Student: The target is a DUF982 domain-containing protein from Rhizobiaceae: MLVNRWEKPLILERDGLRVTITSTEEGVNWLAHEPGQANQAWQHAWQTCRAVHEGRLPAEEARSAVLLAAANRRH

The starting antibody Fv is: VH: EVQLVQSGAEVKKPGESLKISCKGSGYDFTDYFIAWVRQMPGKGLEWMGMIIPDFNMTRYSPSFQGQVTISADKSITTAYLQWSSLKASDTAMYYCARTMEDLKRTLAYWGQGTLVTVSS VL: DIVMTQTPLSSPVTLGQPASISCRSSQSVDYGEDGIELSWLQQRPGQPPRLLIYKASNRFSGVPDRFSGSGAGTDFTLKISRVEAEDVGVYYCMQVYKLPLTFGGGTKVEIK

A model of the two together, with the target as the first chain:
Amino acid sequence: MLVNRWEKPLILERDGLRVTITSTEEGVNWLAHEPGQANQAWQHAWQTCRAVHEGRLPAEEARSAVLLAAANRRH
Amino acid sequence: EVQLVQSGAEVKKPGESLKISCKGSGYDFTDYFIAWVRQMPGKGLEWMGMIIPDFNMTRYSPSFQGQVTISADKSITTAYLQWSSLKASDTAMYYCARTMEDLKRTLAYWGQGTLVTVSS
Amino acid sequence: DIVMTQTPLSSPVTLGQPASISCRSSQSVDYGEDGIELSWLQQRPGQPPRLLIYKASNRFSGVPDRFSGSGAGTDFTLKISRVEAEDVGVYYCMQVYKLPLTFGGGTKVEIK
């Protein structure tokens, strides 16, 4: 298993622009730009991305967590 | 007892390089973000950017993108700010700051500052 | 970039009297109860900044209860209920809602 890379990319939006995310590191970059860091989904995604980066979880766990955080965005 | 200890004051000439440091202690260095903040003489505060040490990932204010390099060395719990070619307009106080644990952009702990003076 | 505007620029205050500092953002930094992403900092003369208030109204550890923050949306206030000599300095609001992070221009509190 390749560390941090996802087989299927995420297509997300930031400031009206399309953002394609293919790895846990790109997911962390996206999370760092997001407001509402006290949000439970954001905190979970952050902790999951750290665990993946440190070799404790498979990369697809971070993909799922980032997707959930994006789906729970407040506007 | 969280501490951020910065390197000492610097007096430099235009065109010289410089790397200043911020050593963190009393916490797990990789759990937090480190920001750099400029304060020009008699002026307010300016966020220059931040580093996420665990990922070696940096984010810059557009005003500072390409002007400085932010880096970290996790093995010695130290963040850095560096210039490849200083200008007189770089004369300022530079602070590092560490975030809260759960609020990664809230600057909770501050270093003592590093005064950089750039003059001919 | 989110512009943060502070008023007043200077607040001379008699010891023991209240002070009130206003901060207005050019766009909302209010994500509701979970995401009001505004901080207040104090910088005493010759010292680094110090965190006072986070999430608009929460006092940071070690901050006296004479400091309080309030506001929502784009309008925020820092209050000092009874100014003491050690409160002299410059106060900054800072939005932590969107990168780049930005500060207000500062408000100097001084004893008259």

Where do they meet?

Tutor: The heavy chain (HC) covers helical target residues including Val28, Asn29, Trp46 and Arg50, while the light chain (LC) mainly meets loops around Pro35 and Arg74. Binder residues carry HC or LC, unlabelled residues are the target's, and numbering is sequential along each chain. All structures and outcomes here are computed and would need confirming by experiment.

Student: How does binding shift with HC Thr30 to Trp and LC Leu99 to His?

Tutor: Downward, by prediction. HC Thr30 grazes Arg50, and LC Leu99 rests against His33. The variant has no reliable modelled placement, so contacts cannot explain the decline. The start remains the current lead.

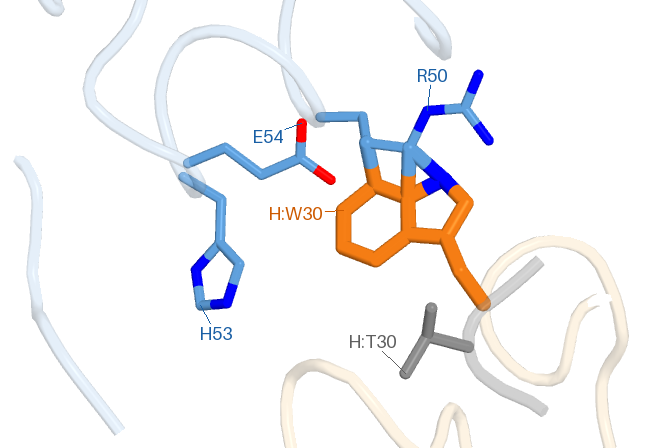
HC Thr30 to Trp near Arg50, His53 and Glu54, with the old side chain gray, the new orange and target residues blue. In every panel, a dashed line is a polar contact in that particular model; the text follows the consensus of the predictions, so the two can differ.

Student: Do HC Met57 to Ile and HC Lys104 to Met push affinity up or down?

Tutor: Neither, the predictions suggest, so neither is kept. HC Ile57 retains Val28 and Asn29 but loses Glu25. HC Met104 stops packing against Gln37 yet keeps the backbone hydrogen bond to it and still lies against Trp42 and Trp46, so a long side chain may matter more than charge there.

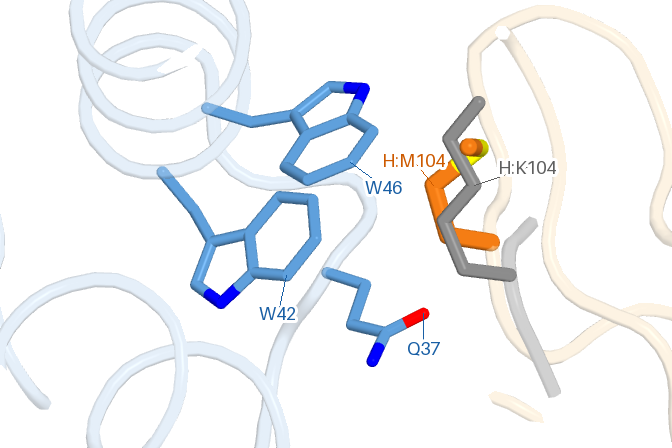
HC Lys104 to Met beside Gln37, Trp42 and Trp46.

Student: Does HC Met57 to Ile alone improve on the current lead?

Tutor: No, predicted binding is on a par, and the methionine stays. Both side chains touch Glu25, Val28 and Asn29, so this patch apparently accepts either hydrophobic shape.

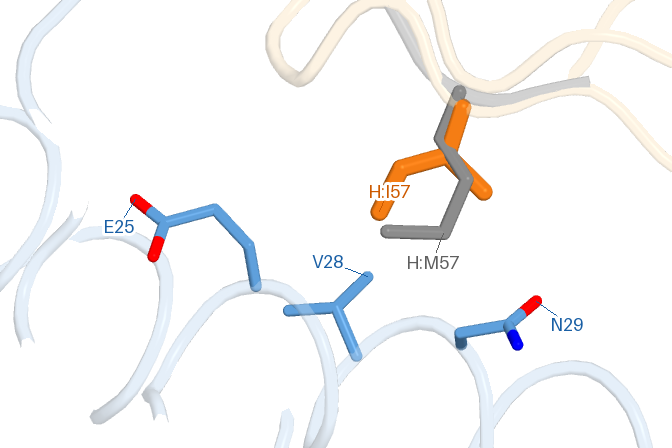
HC Met57 to Ile beside Glu25, Val28 and Asn29.

Student: Would LC Asp34 to Tyr with LC Leu99 to Ile tighten or loosen the grip?

Tutor: Loosen it, as modelled, so both go. LC Asp34 skims Ala38 and Arg74, and LC Leu99 meets His33. Where the variant sits is uncertain, leaving the cause open.

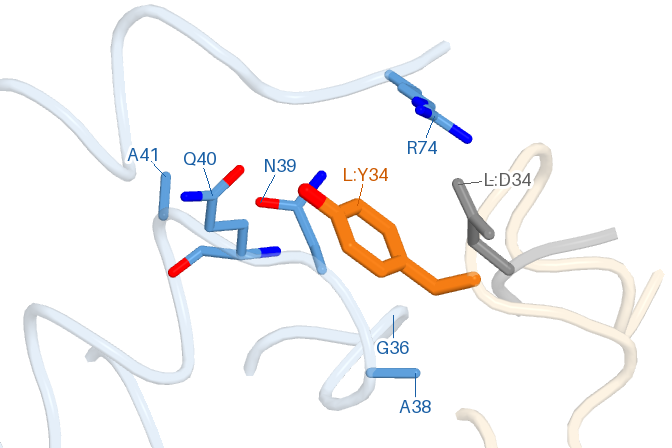
LC Asp34 to Tyr, overlaid on the earlier design's pose, near Gly36, Ala38 and Arg74.

Student: Would you keep HC Met57 to Asn with LC Tyr97 to Met?

Tutor: Drop it; predicted binding suffers. HC Met57 lies against the Val28 patch and LC Tyr97 against Pro35. A shorter polar side chain or a missing ring could weaken that packing, but no dependable structure shows this.

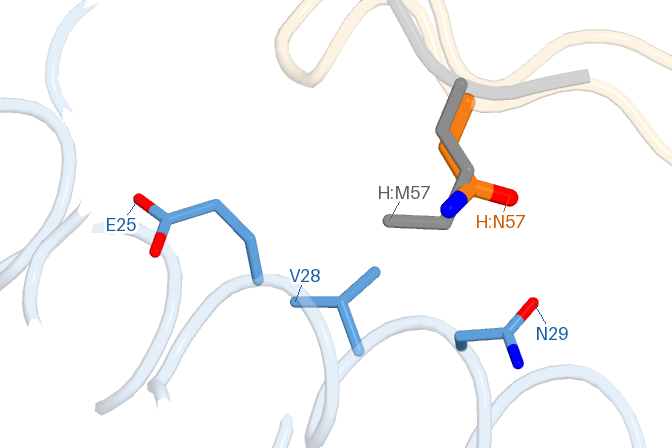
HC Met57 to Asn beside Glu25, Val28 and Asn29.

Student: If I introduce HC Asp54 to Phe and LC Glu37 to Tyr, does binding go down?

Tutor: No, it is predicted to rise. HC Asp54, in CDR-H2, forms a salt bridge with Arg50 but sits near the similarly charged Glu54. HC Phe54 instead packs against Arg50, His53 and Glu54, keeping the backbone bond to His53. In CDR-L1, LC Tyr37 trades a hydrogen bond to the Gly36 backbone for bonds to the Pro35 and Gln37 backbones, and leans on Pro35. Less repulsion and added packing may both help. This becomes the current lead.

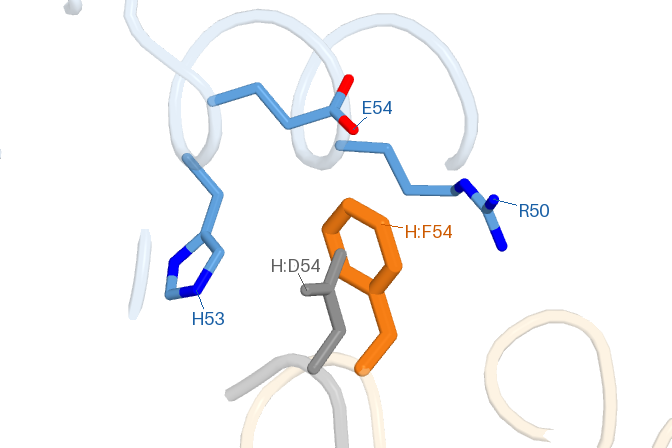
HC Asp54 to Phe beside Arg50, His53 and Glu54.

Student: How does binding shift, if at all, with HC Leu103 to His?

Tutor: No shift is predicted, so the leucine stays. Either residue only brushes Gln37, which may explain the indifference.

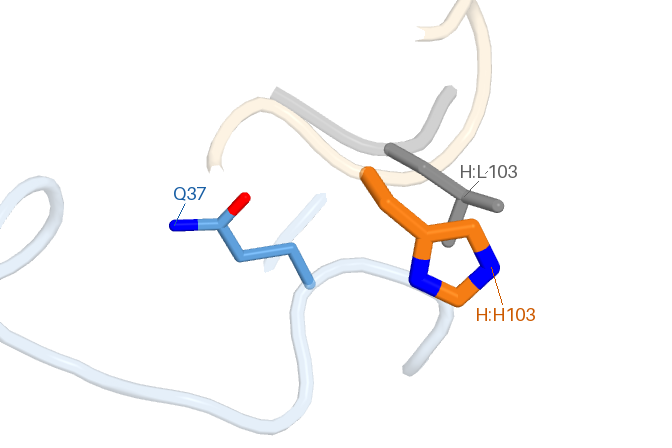
HC Leu103 to His near Gln37.

Student: Which way do HC Asp31 to Ser and LC Tyr97 to Leu push affinity?

Tutor: Down, as computed, so neither is kept. HC Ser31 cannot supply the salt bridge to Arg50. LC Leu97 still touches Pro35, but LC Tyr37 loses its bond to Gln37. The missing charge is a plausible cause, though this trial doesn't isolate it.

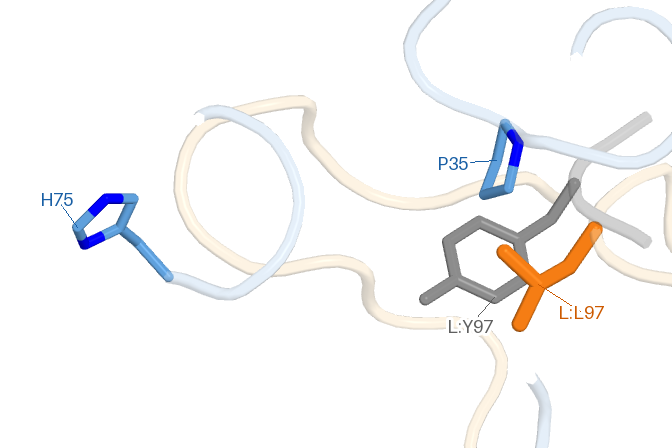
LC Tyr97 to Leu near Pro35 and His75.

Student: Is binding improved by HC Met57 to Gln with LC Tyr37 to Glu?

Tutor: No, predicted binding declines, and the current lead stands. HC Gln57 gains a hydrogen bond to the Glu25 backbone but stops packing against Asn29. LC Glu37 still touches Pro35, but bonds to the backbone of Gly36 instead of Pro35 and Gln37. Either exchange could be responsible.

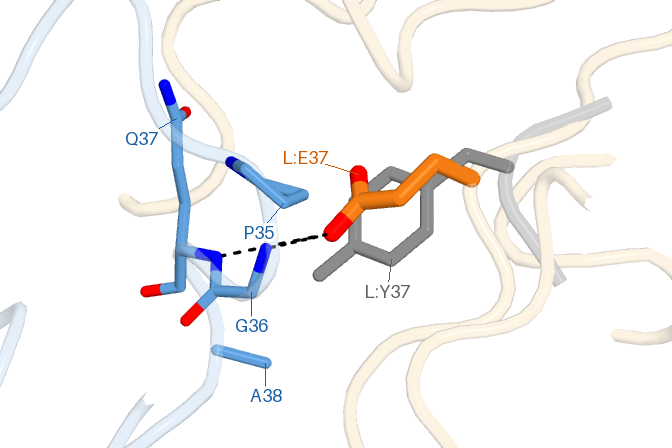
LC Tyr37 to Glu beside Pro35, Gly36 and Gln37.

Student: Would HC Phe54 to Arg tighten or loosen the grip?

Tutor: Loosen it greatly, by prediction, so the phenylalanine stays. The variant cannot be placed with confidence. Presumably it sacrifices the ring's packing against Arg50, His53 and Glu54 while bringing positive charge near Arg50.

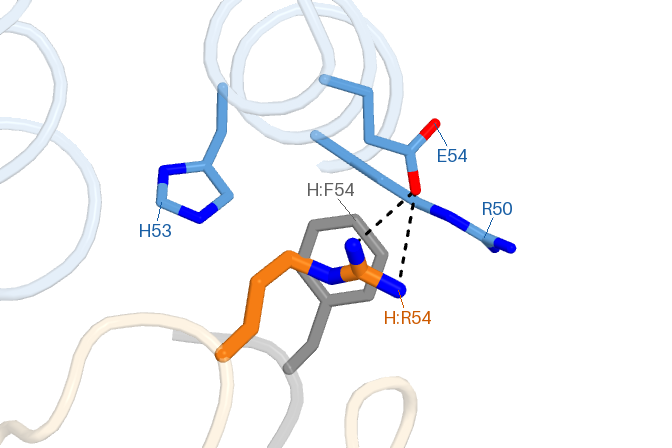
HC Phe54 to Arg beside Arg50, His53 and Glu54.

Student: Keep or drop HC Asp102 to Ser with LC Tyr37 to His?

Tutor: Drop it; modelled binding suffers. HC position 102 makes only glancing contact either way. LC His37 loses the tyrosine's hold on the Pro35 loop, perhaps through shorter reach, and HC Lys104 loses its Gln37 bond and Trp42 packing. New contacts from HC Leu103 to Trp42 and Trp46 apparently don't compensate.

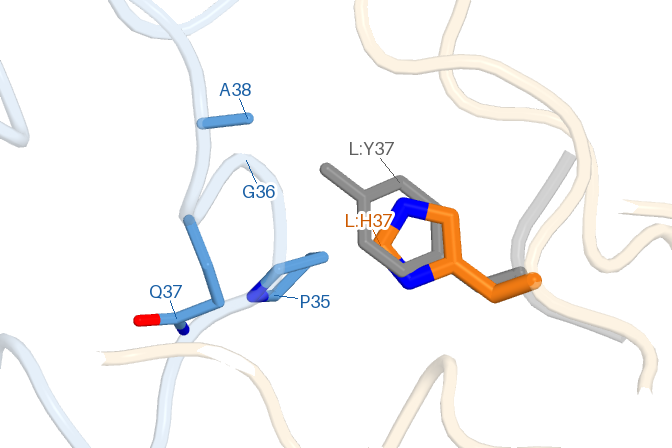
LC Tyr37 to His near Pro35, Gly36 and Gln37.

Student: With HC Phe54 to Tyr and HC Asp102 to Val, does binding go down?

Tutor: Yes, the predicted drop is large, and both are discarded. HC Tyr54 keeps the ring's packing and hydrogen-bonds to Glu54 and the Arg50 backbone, while HC Val102 settles against Ala38 and Gln43. Backbone bonds from HC position 54 to His53 and HC Thr30 to Arg50 disappear, but the contacts don't readily explain so large a fall.

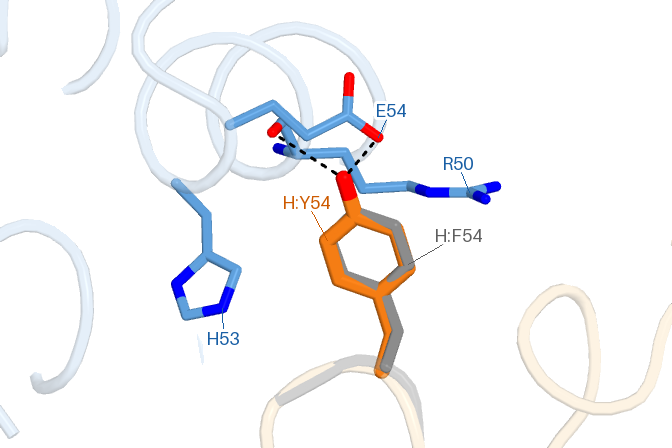
HC Phe54 to Tyr beside Arg50, His53 and Glu54.

Student: How does binding shift with LC Tyr37 to Asp?

Tutor: Downward, as computed, so the tyrosine stays. The short aspartate scarcely reaches Gly36, losing the Pro35 packing and the bonds to the loop's backbone. This lone replacement suggests that tyrosine's ring and reach matter.

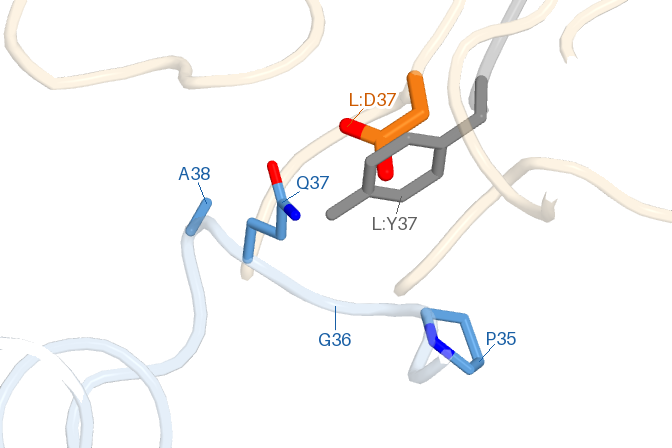
LC Tyr37 to Asp near Pro35, Gly36 and Gln37.

Student: Does HC Arg59 to Tyr push affinity up or down?

Tutor: Up, by a large predicted margin, making this the current lead. HC Tyr59 preserves the hydrogen bond to Asn29 and the packing against Asn29 and His33, and adds Ala32. A rigid ring probably fits this helix face better than a flexible, charged chain. The light chain also gains contacts with Ala38 and Arg74.

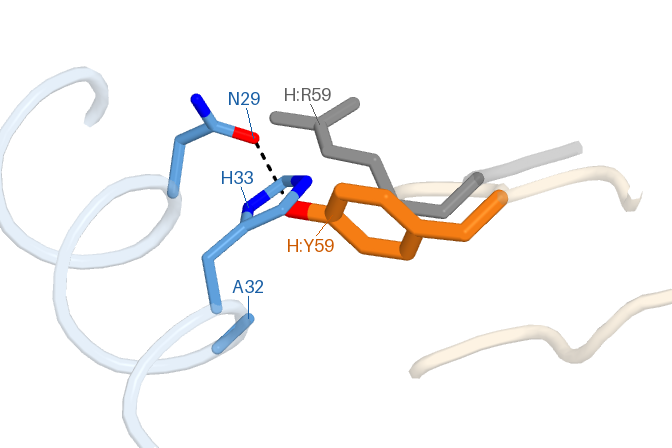
HC Arg59 to Tyr beside Asn29, Ala32 and His33.

Student: Does HC Thr58 to Ala with LC Gly35 to Asp improve binding?

Tutor: No, modelled binding is about level, so neither is adopted. HC position 58 has no lasting contact either way. LC Asp35 adds a salt bridge to Arg74 where glycine made no steady contact, but LC Asp30 and LC Asp34 lose contacts, possibly cancelling the benefit.

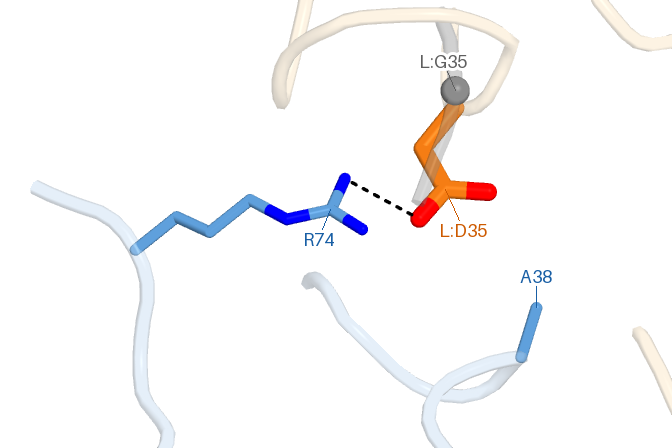
LC Gly35 to Asp near Ala38 and Arg74.

Student: Would HC Phe55 to Ser with HC Arg105 to Ser tighten or loosen the grip?

Tutor: Loosen it severely, by prediction, so both go. HC Phe55 nestles among Val28, Trp46, Cys49, Arg50 and His53, while HC Arg105 bonds to the backbone from Ala32 to Glu34. Serine is probably too small for either job, although the variant's placement is unresolved.

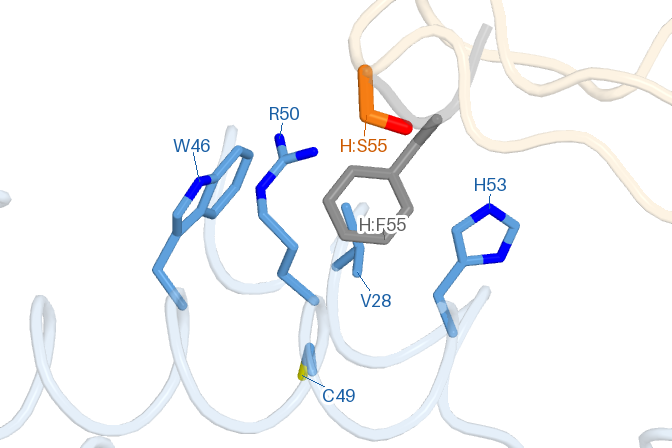
HC Phe55 to Ser among Val28, Trp46, Cys49, Arg50 and His53.

Student: Would you keep HC Phe33 to Trp with LC Gly35 to Asp?

Tutor: Keep it as the current lead; predicted binding improves. The larger HC Trp33 holds Trp46 and also reaches Ala32, while LC Asp35 and LC Glu33 both gain salt bridges to Arg74. The earlier level result with LC Asp35 hints that tryptophan contributes, but neither replacement is tested alone.

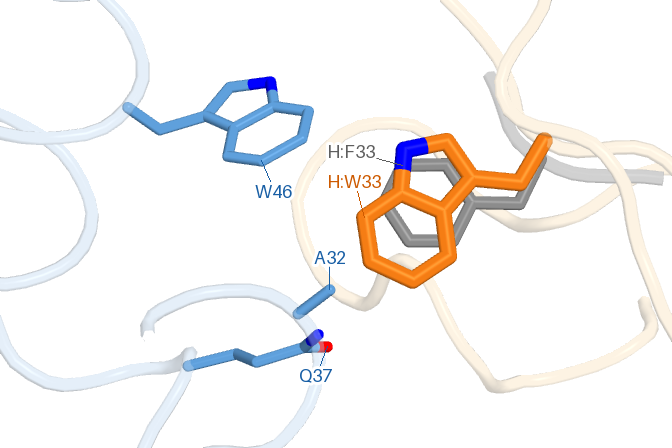
HC Phe33 to Trp near Ala32, Gln37 and Trp46.

Student: If I introduce HC Phe55 to Leu and HC Tyr59 to Asp, does binding go down?

Tutor: Yes, it is expected to drop, so neither is kept. HC Leu55 touches Glu25, Val28 and His53 but loses Trp46, Cys49 and Arg50. HC Asp59 hydrogen-bonds to His33 but gives up the ring's packing and the Asn29 bond. Both positions seem to lose useful coverage.

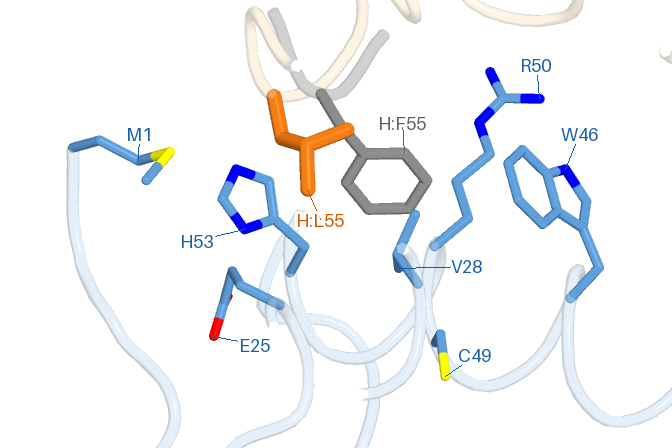
HC Phe55 to Leu near Glu25, Val28, Trp46 and His53.

Student: Which design is best overall?

Tutor: The one combining HC Phe33 to Trp, HC Asp54 to Phe, HC Arg59 to Tyr, LC Gly35 to Asp and LC Glu37 to Tyr. It has a confidently modelled interface and is predicted to bind far better than the start.

Its sequence is: VH: EVQLVQSGAEVKKPGESLKISCKGSGYDFTDYWIAWVRQMPGKGLEWMGMIIPFFNMTYYSPSFQGQVTISADKSITTAYLQWSSLKASDTAMYYCARTMEDLKRTLAYWGQGTLVTVSS VL: DIVMTQTPLSSPVTLGQPASISCRSSQSVDYGEDDIYLSWLQQRPGQPPRLLIYKASNRFSGVPDRFSGSGAGTDFTLKISRVEAEDVGVYYCMQVYKLPLTFGGGTKVEIK

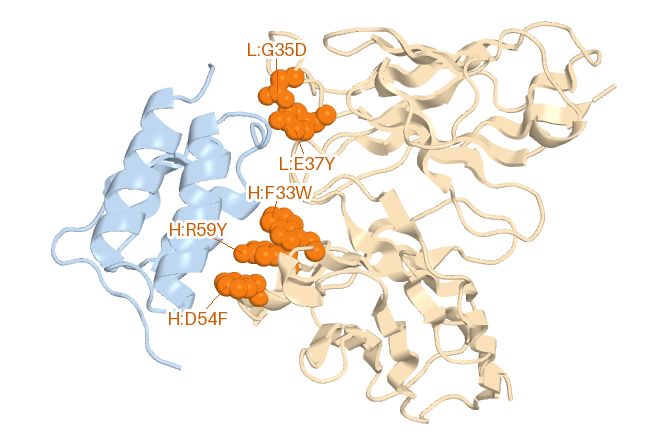
The final complex, with the target pale blue, the binder pale orange and side chains differing from the start as orange spheres.

Student: What does this target want from a binder?

Tutor: The predictions favor aromatic side chains against its helices: HC Tyr59 and HC Phe54 most clearly, with HC Phe55 and HC Trp33 supported by paired replacements. They favor LC Tyr37 for reaching the Pro35 loop's backbone. The best design also pairs HC Asp31 with Arg50 and light-chain acids with Arg74, and uses HC Arg105 to bond to the target's backbone, though their separate worth is untested. Hydrophobic alternatives are tolerated at HC positions 57 and 104.

The predictions argue against arginine at HC position 54, aspartate at LC position 37 and, less directly, shrinking HC Phe55. Even a modest replacement deserves caution: HC Tyr54 with HC Val102 makes new contacts, yet is predicted to bind far worse.